Q: The target is the FeS cluster biogenesis domain-containing protein from Eubacteriales.
Target sequence: MRFEITHEAEQYIKNNGNSAMVLLGNITGCCGGGGGMVIPEIDLRTSKDLSGYDQIIIGDINIFVDKRIDSKKKIEISLGKFLWIKSLSVELV
Starting nanobody, the first template: QVQLQESGGGLVQAGGSLRLSCAASGSRSSNIIMGWYRQAPGKQREFVAISGINTADVAGSVKGRFTISRDNAKNTVYLQMNSLEPEDTAVYYCNVYRNFREYWGQGTQVTVSA

Co-folded model of the target and the binder:
């Protein structure tokens, strides 16, 4: 599993408890069947139940990644801003 | 996608109070920016209040009268409006920002009578 985390995002996670969770959001399928679209979300809060997550240590921070996320993808974590308020963003690339 | 449901609007006399609520669904994460905007007839939509996870701010014109708060477990933001004046009459819109995208509610009417 490859990661790209901007310096700003890393500092933001450090300032907010040193942990972040990459989870699956809504899974949507256009035409049914066994396929679905994976839409990632990121949260500074961690789940009480981490059994479905892999822990990855990057520097001084812990990233918990949903095991269902394709390990061939790169996880890109950045710090977004809307007006003057900051929020983490995540993409699978 | 994110879906927004506003509530709490209505008619109130000047000097009164209202509490608006906006529940965001379609996100499993509390890592979203939520806010309030308003639009009076014939005017442009204007910023009222904004909340991140650990930050909150309100427009200068309502500072001291309006307070924003949120329940992160429910992804719900609240706008407490005190000391209302007729100039606060507008449609109030909930707004959410996530992953570089904006989402808007349908709006709730607030009417403040003299």
């Amino acid at each position: 599993m490859r990661f790209e985390i901007t310096h700003e995002a890393e500092q933001y996670i450090k300032n907010n408890g040193n942990s972040a969770m990459v989870l699956l959001g809504n899974i949507t399928g256009c035409c049914g069947g066994g396929g679905g679209m994976v839409i990632p979300e990121i949260d500074l809060r961690t789940s009480k139940d981490l059994s479905g997550y892999d822990q990855i240590i990057i520097g001084d921070i812990n990233i918990f990644v949903d095991k269902r996320i394709d390990s061939k993808k790169k996880i890109e974590i950045s710090l977004g801003k809307f007006l003057w308020i900051k929020s983490l963003s995540v993409e699978l690339v | 996608q994110v879906q927004l449901q506003e509530s709490g609007g209505g008619l109130v006399q000047a000097g009164g109070s209202l509490r608006l609520s906006c529940a965001a669904s379609g996100s499993r994460s509390s890592n979203i920016i939520m806010g309030w905007y308003r639009q009076a007839p014939g005017k442009q939509r204007e910023f009222v209040a904004i909340s991140g996870i650990n930050t909150a701010d309100v427009a200068g014109s309502v500072k001291g009268r309006f307070t924003i708060s949120r329940d992160n477990a429910k992804n719900t933001v609240y706008l407490q409006m005190n000391s209302l004046e007729p100039e606060d009459t507008a449609v109030y819109y909930c707004n959410v920002y996530r992953n570089f995208r904006e989402y808007w509610g349908q709006g709730t009417q607030v009417t403040v009578s003299a």
Nobody has measured binding here; the structures and the effects of mutations alike are computed by a structure prediction model. Take S29K+N31Y, both in CDR1. Is that something I'd regret ordering, binding-wise?

A: Probably; binding is predicted to get much worse, so the template stays as it is. In the template, S29 hydrogen-bonds through its backbone to target E41 and through its side chain to the backbone of I42. N31's side chain bonds to the backbones of I42 and L88. With K29 and Y31, the model finds no reliable placement for the binder. Tyrosine lacks the amide that asparagine uses here, which may contribute, but the two mutations can't be separated.

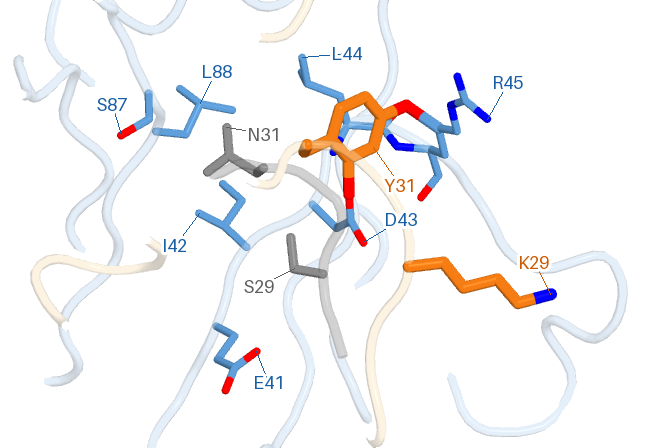
S29K and N31Y near target residues E41, I42, D43 and L88, with the old side chains gray, the new ones orange and the target blue. Throughout, dashed lines are the polar contacts of just the one model drawn; the text follows the consensus of the predictions, so the two can differ.

Q: Next, G52N in CDR2 with Y97F in CDR3. Classify the effect of G52N+Y97F on interface affinity: enhancing, neutral, or detrimental?

A: Neutral, by prediction, and the template is kept. G52 only grazes target I85, while N52 rests on it and its side chain hydrogen-bonds to the backbone of K86. Y97 lies against F82; F97 still does, and reaches K81 too. Phenylalanine keeps the aromatic ring, which probably explains why that contact survives. The extra contacts of N52 bring no predicted gain overall.

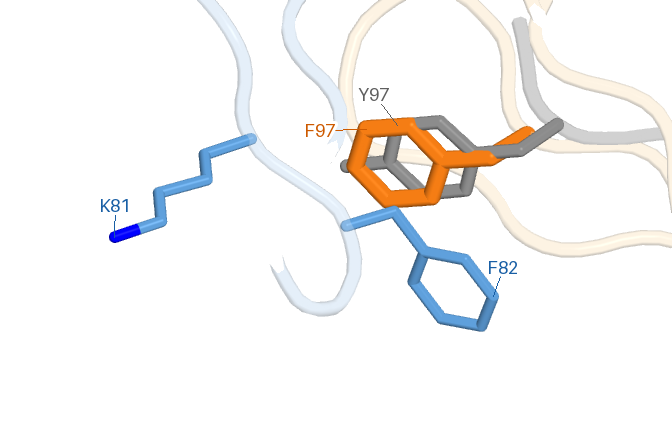
Y97F beside target residues K81 and F82.

Q: Now three at once: S30K in CDR1, and Y97Q and E102Y in CDR3. Would the S30K+Y97Q+E102Y variant bind the target weaker than the template, or stronger?

A: Weaker, most likely, and by a wide margin in the prediction. The template is unchanged. S30 hydrogen-bonds to target D43 through both backbone and side chain, while Y97 and E102 both sit against F82. The triple mutant has no pose the model trusts, so its new contacts can't be read. Glutamine gives F82 a polar partner instead of an aromatic one, a plausible handicap, though any of the three could be to blame.

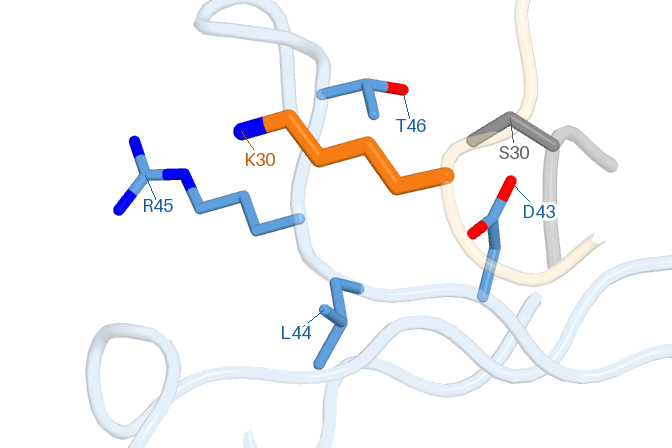
S30K near target residues D43, L44, R45 and T46.

Q: What about G26N, at the start of CDR1, together with E102N in CDR3? Is G26N+E102N something I'd regret ordering, binding-wise?

A: Not really; predicted binding is about the same, and the template carries on without them. The binder's G26 hardly meets the target's own N26, whereas the new asparagine hydrogen-bonds to it. At 102, glutamate and asparagine both rest against target F82. The added bond may simply be too minor to shift the balance, since polar groups at an interface give up water to pair.

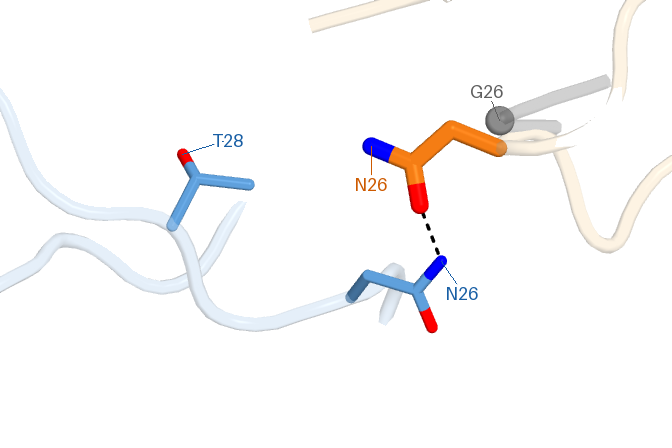
G26N on the binder, facing target residues N26 and T28.

Q: Staying in that stretch of CDR1, classify the effect of G26S+S27D on interface affinity: enhancing, neutral, or detrimental?

A: Detrimental, according to the prediction, so neither mutation is kept. In the template, S27's side chain hydrogen-bonds to target E41, and G26 has only slight contact with target N26. The double mutant's position on the target is uncertain. Aspartate would bring a negative charge towards the negative E41, so repulsion is a likely factor, but G26S was changed alongside it and its share is unknown.

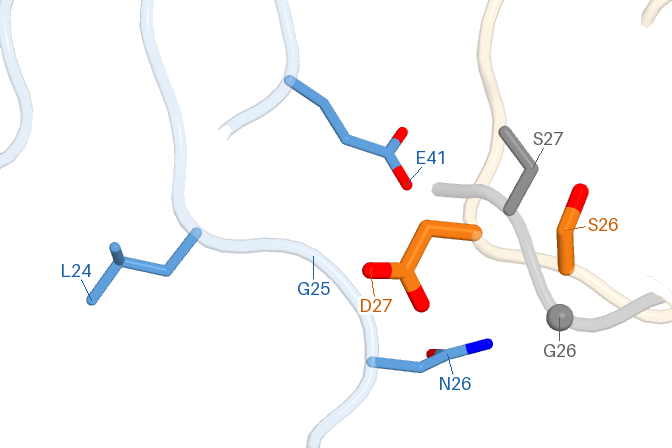
G26S and S27D near target residues L24, G25, N26 and E41.

Q: Try S29R and S30V in CDR1 with I53L in CDR2. Would the S29R+S30V+I53L variant bind the target weaker than the template, or stronger?

A: Stronger, most likely, in the model's estimate. All three mutations enter the template. R29 forms a salt bridge with target E41 and lies along D43, where serine made only hydrogen bonds and light contacts. V30 keeps the backbone bond to D43, gives up the side-chain one, and rests on L44 and T46. L53 reaches N16, while isoleucine there hardly met the target. S27 loses its bond to E41. The new opposite-charge pair is a reasonable explanation, but the trio isn't split here.

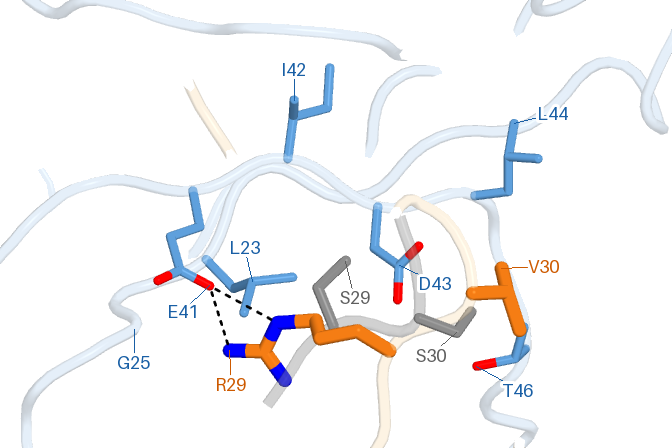
S29R and S30V near target residues L23, E41, D43, L44 and T46.

Q: From that new template, take R28I in CDR1 and F100D in CDR3. Is R28I+F100D something I'd regret ordering, binding-wise?

A: No, it is predicted to improve binding, and both mutations are carried forward. Yet the contacts don't explain why. Residue 28 only brushes target D43, as arginine or as isoleucine. F100 rests on S89 and E91, and D100 keeps just a slight touch on S89. Nearby, N99 now lies against E41 but loses its side-chain bond to the backbone of V90. On paper that is less contact, not more.

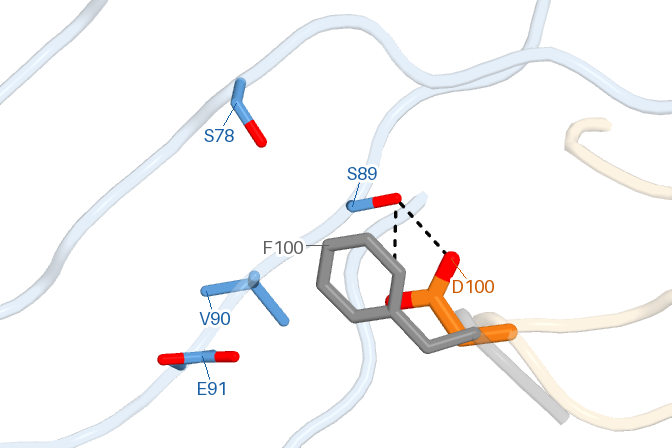
F100D near target residues S78, S89, V90 and E91.

Q: Now R29S and I32L, both in CDR1. Classify the effect of R29S+I32L on interface affinity: enhancing, neutral, or detrimental?

A: Detrimental, by prediction; the template keeps R29 and I32. R29 holds the salt bridge to target E41 and touches L23 and D43. S29 manages only a hydrogen bond to D43. Residue 32 has no lasting contact with the target either way. D57 in CDR2 also loses its bond to W84. Losing the charge pair with E41 is the likeliest cause, since serine is uncharged and short.

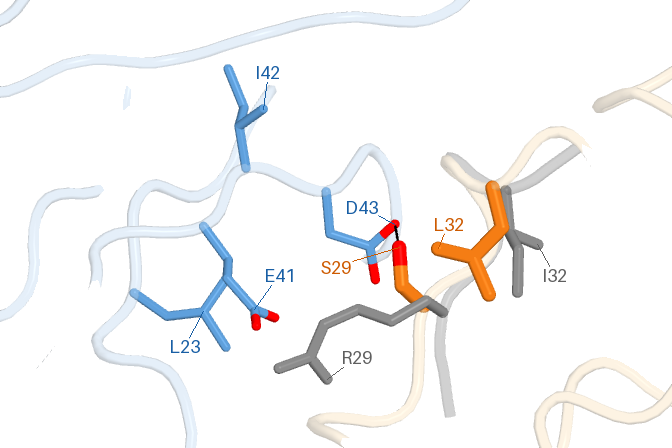
R29S and I32L near target residues L23, E41, I42 and D43.

Q: Consider R29A in CDR1 with I50L and L53F in CDR2. Would the R29A+I50L+L53F variant bind the target weaker than the template, or stronger?

A: Weaker, most likely, with a large predicted drop; the template stands. I50 sits among target F82, L83, W84 and I85, L53 rests on N16, and R29 pairs with E41. For the mutant, the model gives no dependable arrangement. Alanine can't form a salt bridge, which fits the loss, but the two CDR2 mutations may matter as well.

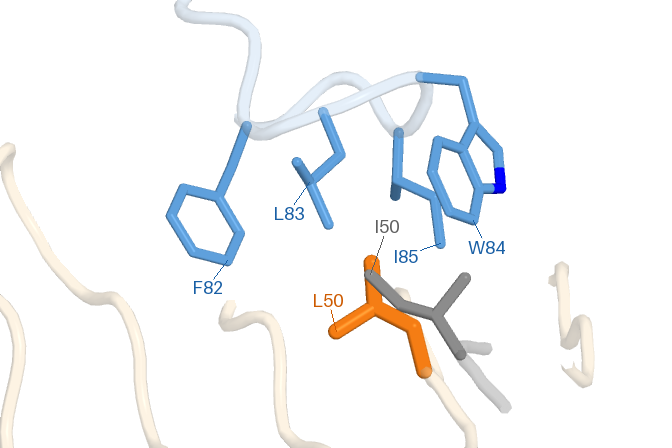
I50L among target residues F82, L83, W84 and I85.

Q: Then R29Y in CDR1, G52I in CDR2 and R98N in CDR3. Is R29Y+G52I+R98N something I'd regret ordering, binding-wise?

A: Probably; binding is predicted to get far worse, and the template is untouched. R29 and R98 both form salt bridges with target E41, and this variant removes both. G52 merely skims I85. The mutant's pose is not reliable. Leaving E41's negative charge without a positive partner is a sensible suspect, although G52I can't be ruled out as a contributor.

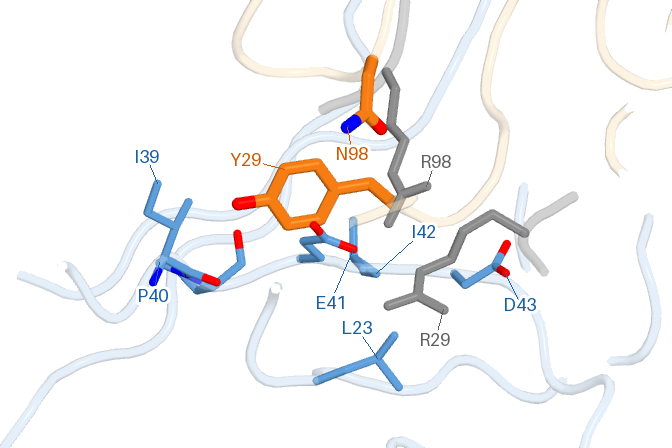
R29Y and R98N laid onto the earlier design's pose, near target residues E41, I42 and D43.

Q: Two in CDR3: N99R and E102F. Classify the effect of N99R+E102F on interface affinity: enhancing, neutral, or detrimental?

A: Detrimental, and strongly so in the prediction, so the template remains. N99 lies against target E41, and E102 against F82. The variant's placement is unresolved. Simple chemistry doesn't account for this: arginine could attract E41, and phenylalanine could stack with F82. The contacts leave the reason open, and the mutations come as a pair.

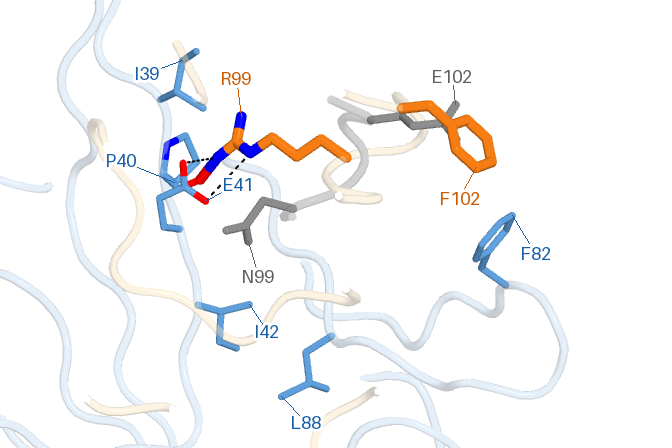
N99R and E102F near target residues P40, E41, I42 and F82.

Q: Next, V30S in CDR1 with L53I and V58P in CDR2. Would the V30S+L53I+V58P variant bind the target weaker than the template, or stronger?

A: Weaker, most likely, and the predicted fall is large. The template is kept. S30 actually gains hydrogen bonds: its side chain reaches D43 and the backbones of L44 and R45, and its backbone bond to D43 remains. I53 has only faint contact where L53 rested on N16. Residue 58 has no steady contact before or after. Meanwhile R29 loses its salt bridge to E41, which probably costs more than the new bonds return.

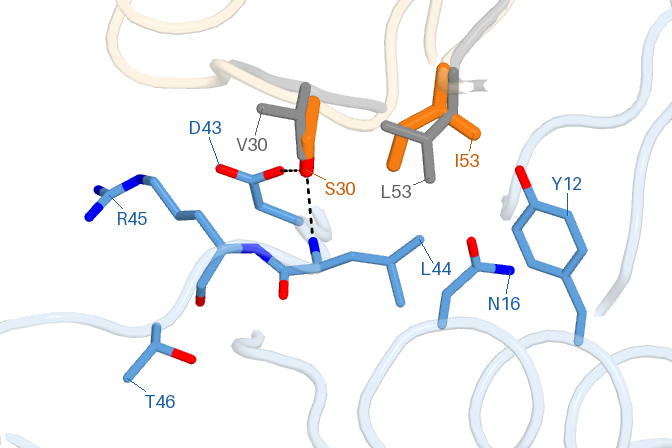
V30S and L53I near target residues Y12, N16, D43, L44, R45 and T46.

Q: Back to CDR3, with Y97I and D100E. Is Y97I+D100E something I'd regret ordering, binding-wise?

A: Not really; binding is predicted to be unchanged, and the template stays the same. I97 still rests on target F82, as Y97 does. E100 hydrogen-bonds to S89 and lies against it, while D100 only grazes it. In exchange, E102 loses its contact with F82. Isoleucine is nonpolar, which probably lets it stand in for tyrosine beside F82.

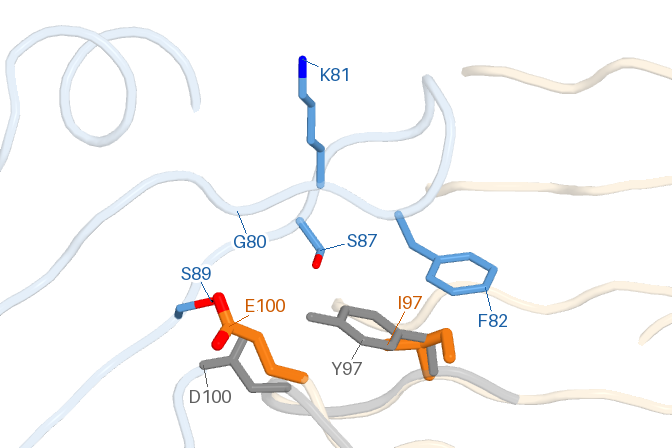
Y97I and D100E near target residues K81, F82 and S89.

Q: Same loop, different pair: D100N and E102I. Classify the effect of D100N+E102I on interface affinity: enhancing, neutral, or detrimental?

A: Enhancing, by prediction; both mutations join the template. N100 touches target S89 as lightly as D100 did. Residue 102 rests on F82 as glutamate and as isoleucine. The contact list hardly moves, but its character does: a nonpolar side chain suits F82 better than a charged one, which may be the source of the gain. D100N could also share in it.

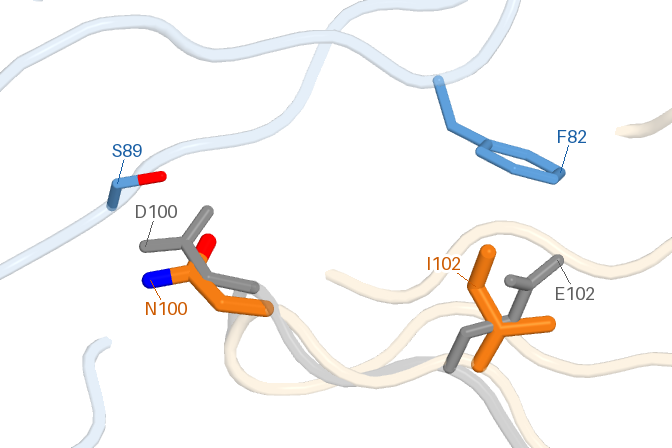
D100N and E102I beside target residues S89 and F82.

Q: Against that template, take I28S and R29S in CDR1 plus I102E in CDR3. Would the I28S+R29S+I102E variant bind the target weaker than the template, or stronger?

A: Weaker, most likely, so the template keeps I28, R29 and I102. S28 gains hydrogen bonds to target R45 from backbone and side chain, and S29 bonds to D43. But R29's salt bridge to E41 is gone, and so is N54's bond to N16. E102 still lies on F82. Loss of the charge pair is again a likely reason, though the other two mutations may add to it.

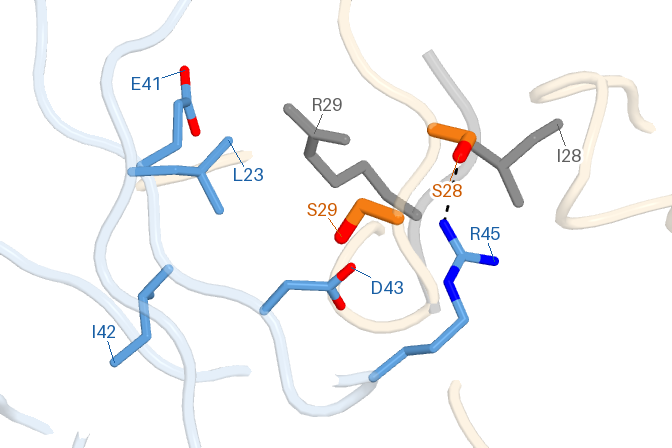
I28S and R29S near target residues L23, E41, D43 and R45.

Q: Last pair: I33K in CDR1 and R98Q in CDR3. Is I33K+R98Q something I'd regret ordering, binding-wise?

A: Probably; predicted binding is far worse, and the template is retained. I33 rests on target F82, I85 and S87, and R98 forms a salt bridge with E41. The mutant yields no trustworthy pose. Lysine would put a charge among largely nonpolar neighbours, and glutamine can't replace arginine's charge. Either could hurt, and the pair doesn't say which dominates.

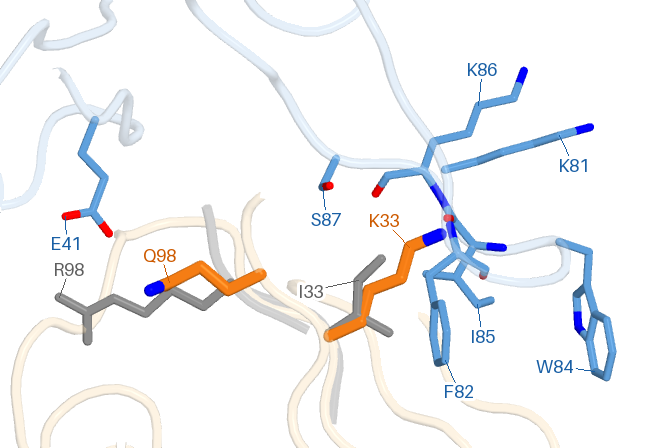
I33K and R98Q laid onto the earlier design's pose, near target residues E41, F82, I85 and S87.

Q: So which design ends up on top, and how does it differ from the start?

A: The D100N+E102I design, predicted to bind far better than the starting nanobody. Relative to the start it carries R28I, S29R, S30V, I53L, F100N and E102I.
Best design: QVQLQESGGGLVQAGGSLRLSCAASGSIRVNIIMGWYRQAPGKQREFVAISGLNTADVAGSVKGRFTISRDNAKNTVYLQMNSLEPEDTAVYYCNVYRNNRIYWGQGTQVTVSA

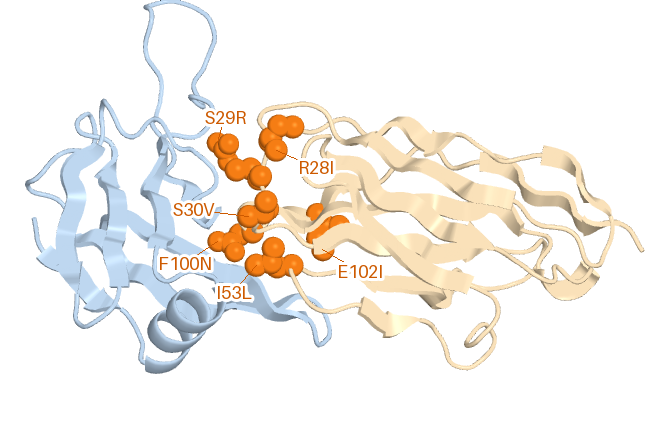
The whole final complex, with the target pale blue, the binder pale orange and the side chains that differ from the start as orange spheres.

Q: What does this target want from a binder?

A: The predictions favor positive charge facing target E41. Arginine at 29 and 98 supplies it, and every variant that removes R29 is predicted to be worse. K29 was tried only alongside N31Y, so lysine itself remains open. An acid near E41, as in S27D, looks risky.

They also favor nonpolar side chains over the patch around F82, L83, W84 and I85. I33 and I50 sit there, with F47 on W84. Position 97 accepts tyrosine, phenylalanine or isoleucine. At 102, isoleucine looks best, though glutamate and asparagine can also rest on F82. Lysine at 33 and glutamine at 97 appear only in failing combinations, so caution is fair but proof is lacking.

Around D43 and L44, V30 pairs a backbone hydrogen bond with nonpolar contact, and N31 is worth keeping for its side-chain bonds to the backbones of I42 and L88. In CDR2, L53 and N54 meet N16, and D57 bonds to W84. Position 100 needs little contact: small polar asparagine serves well there.

Finally, counting hydrogen bonds misleads. S30 and S28 each gain some in variants predicted to be weaker, where the salt bridge to E41 is lost.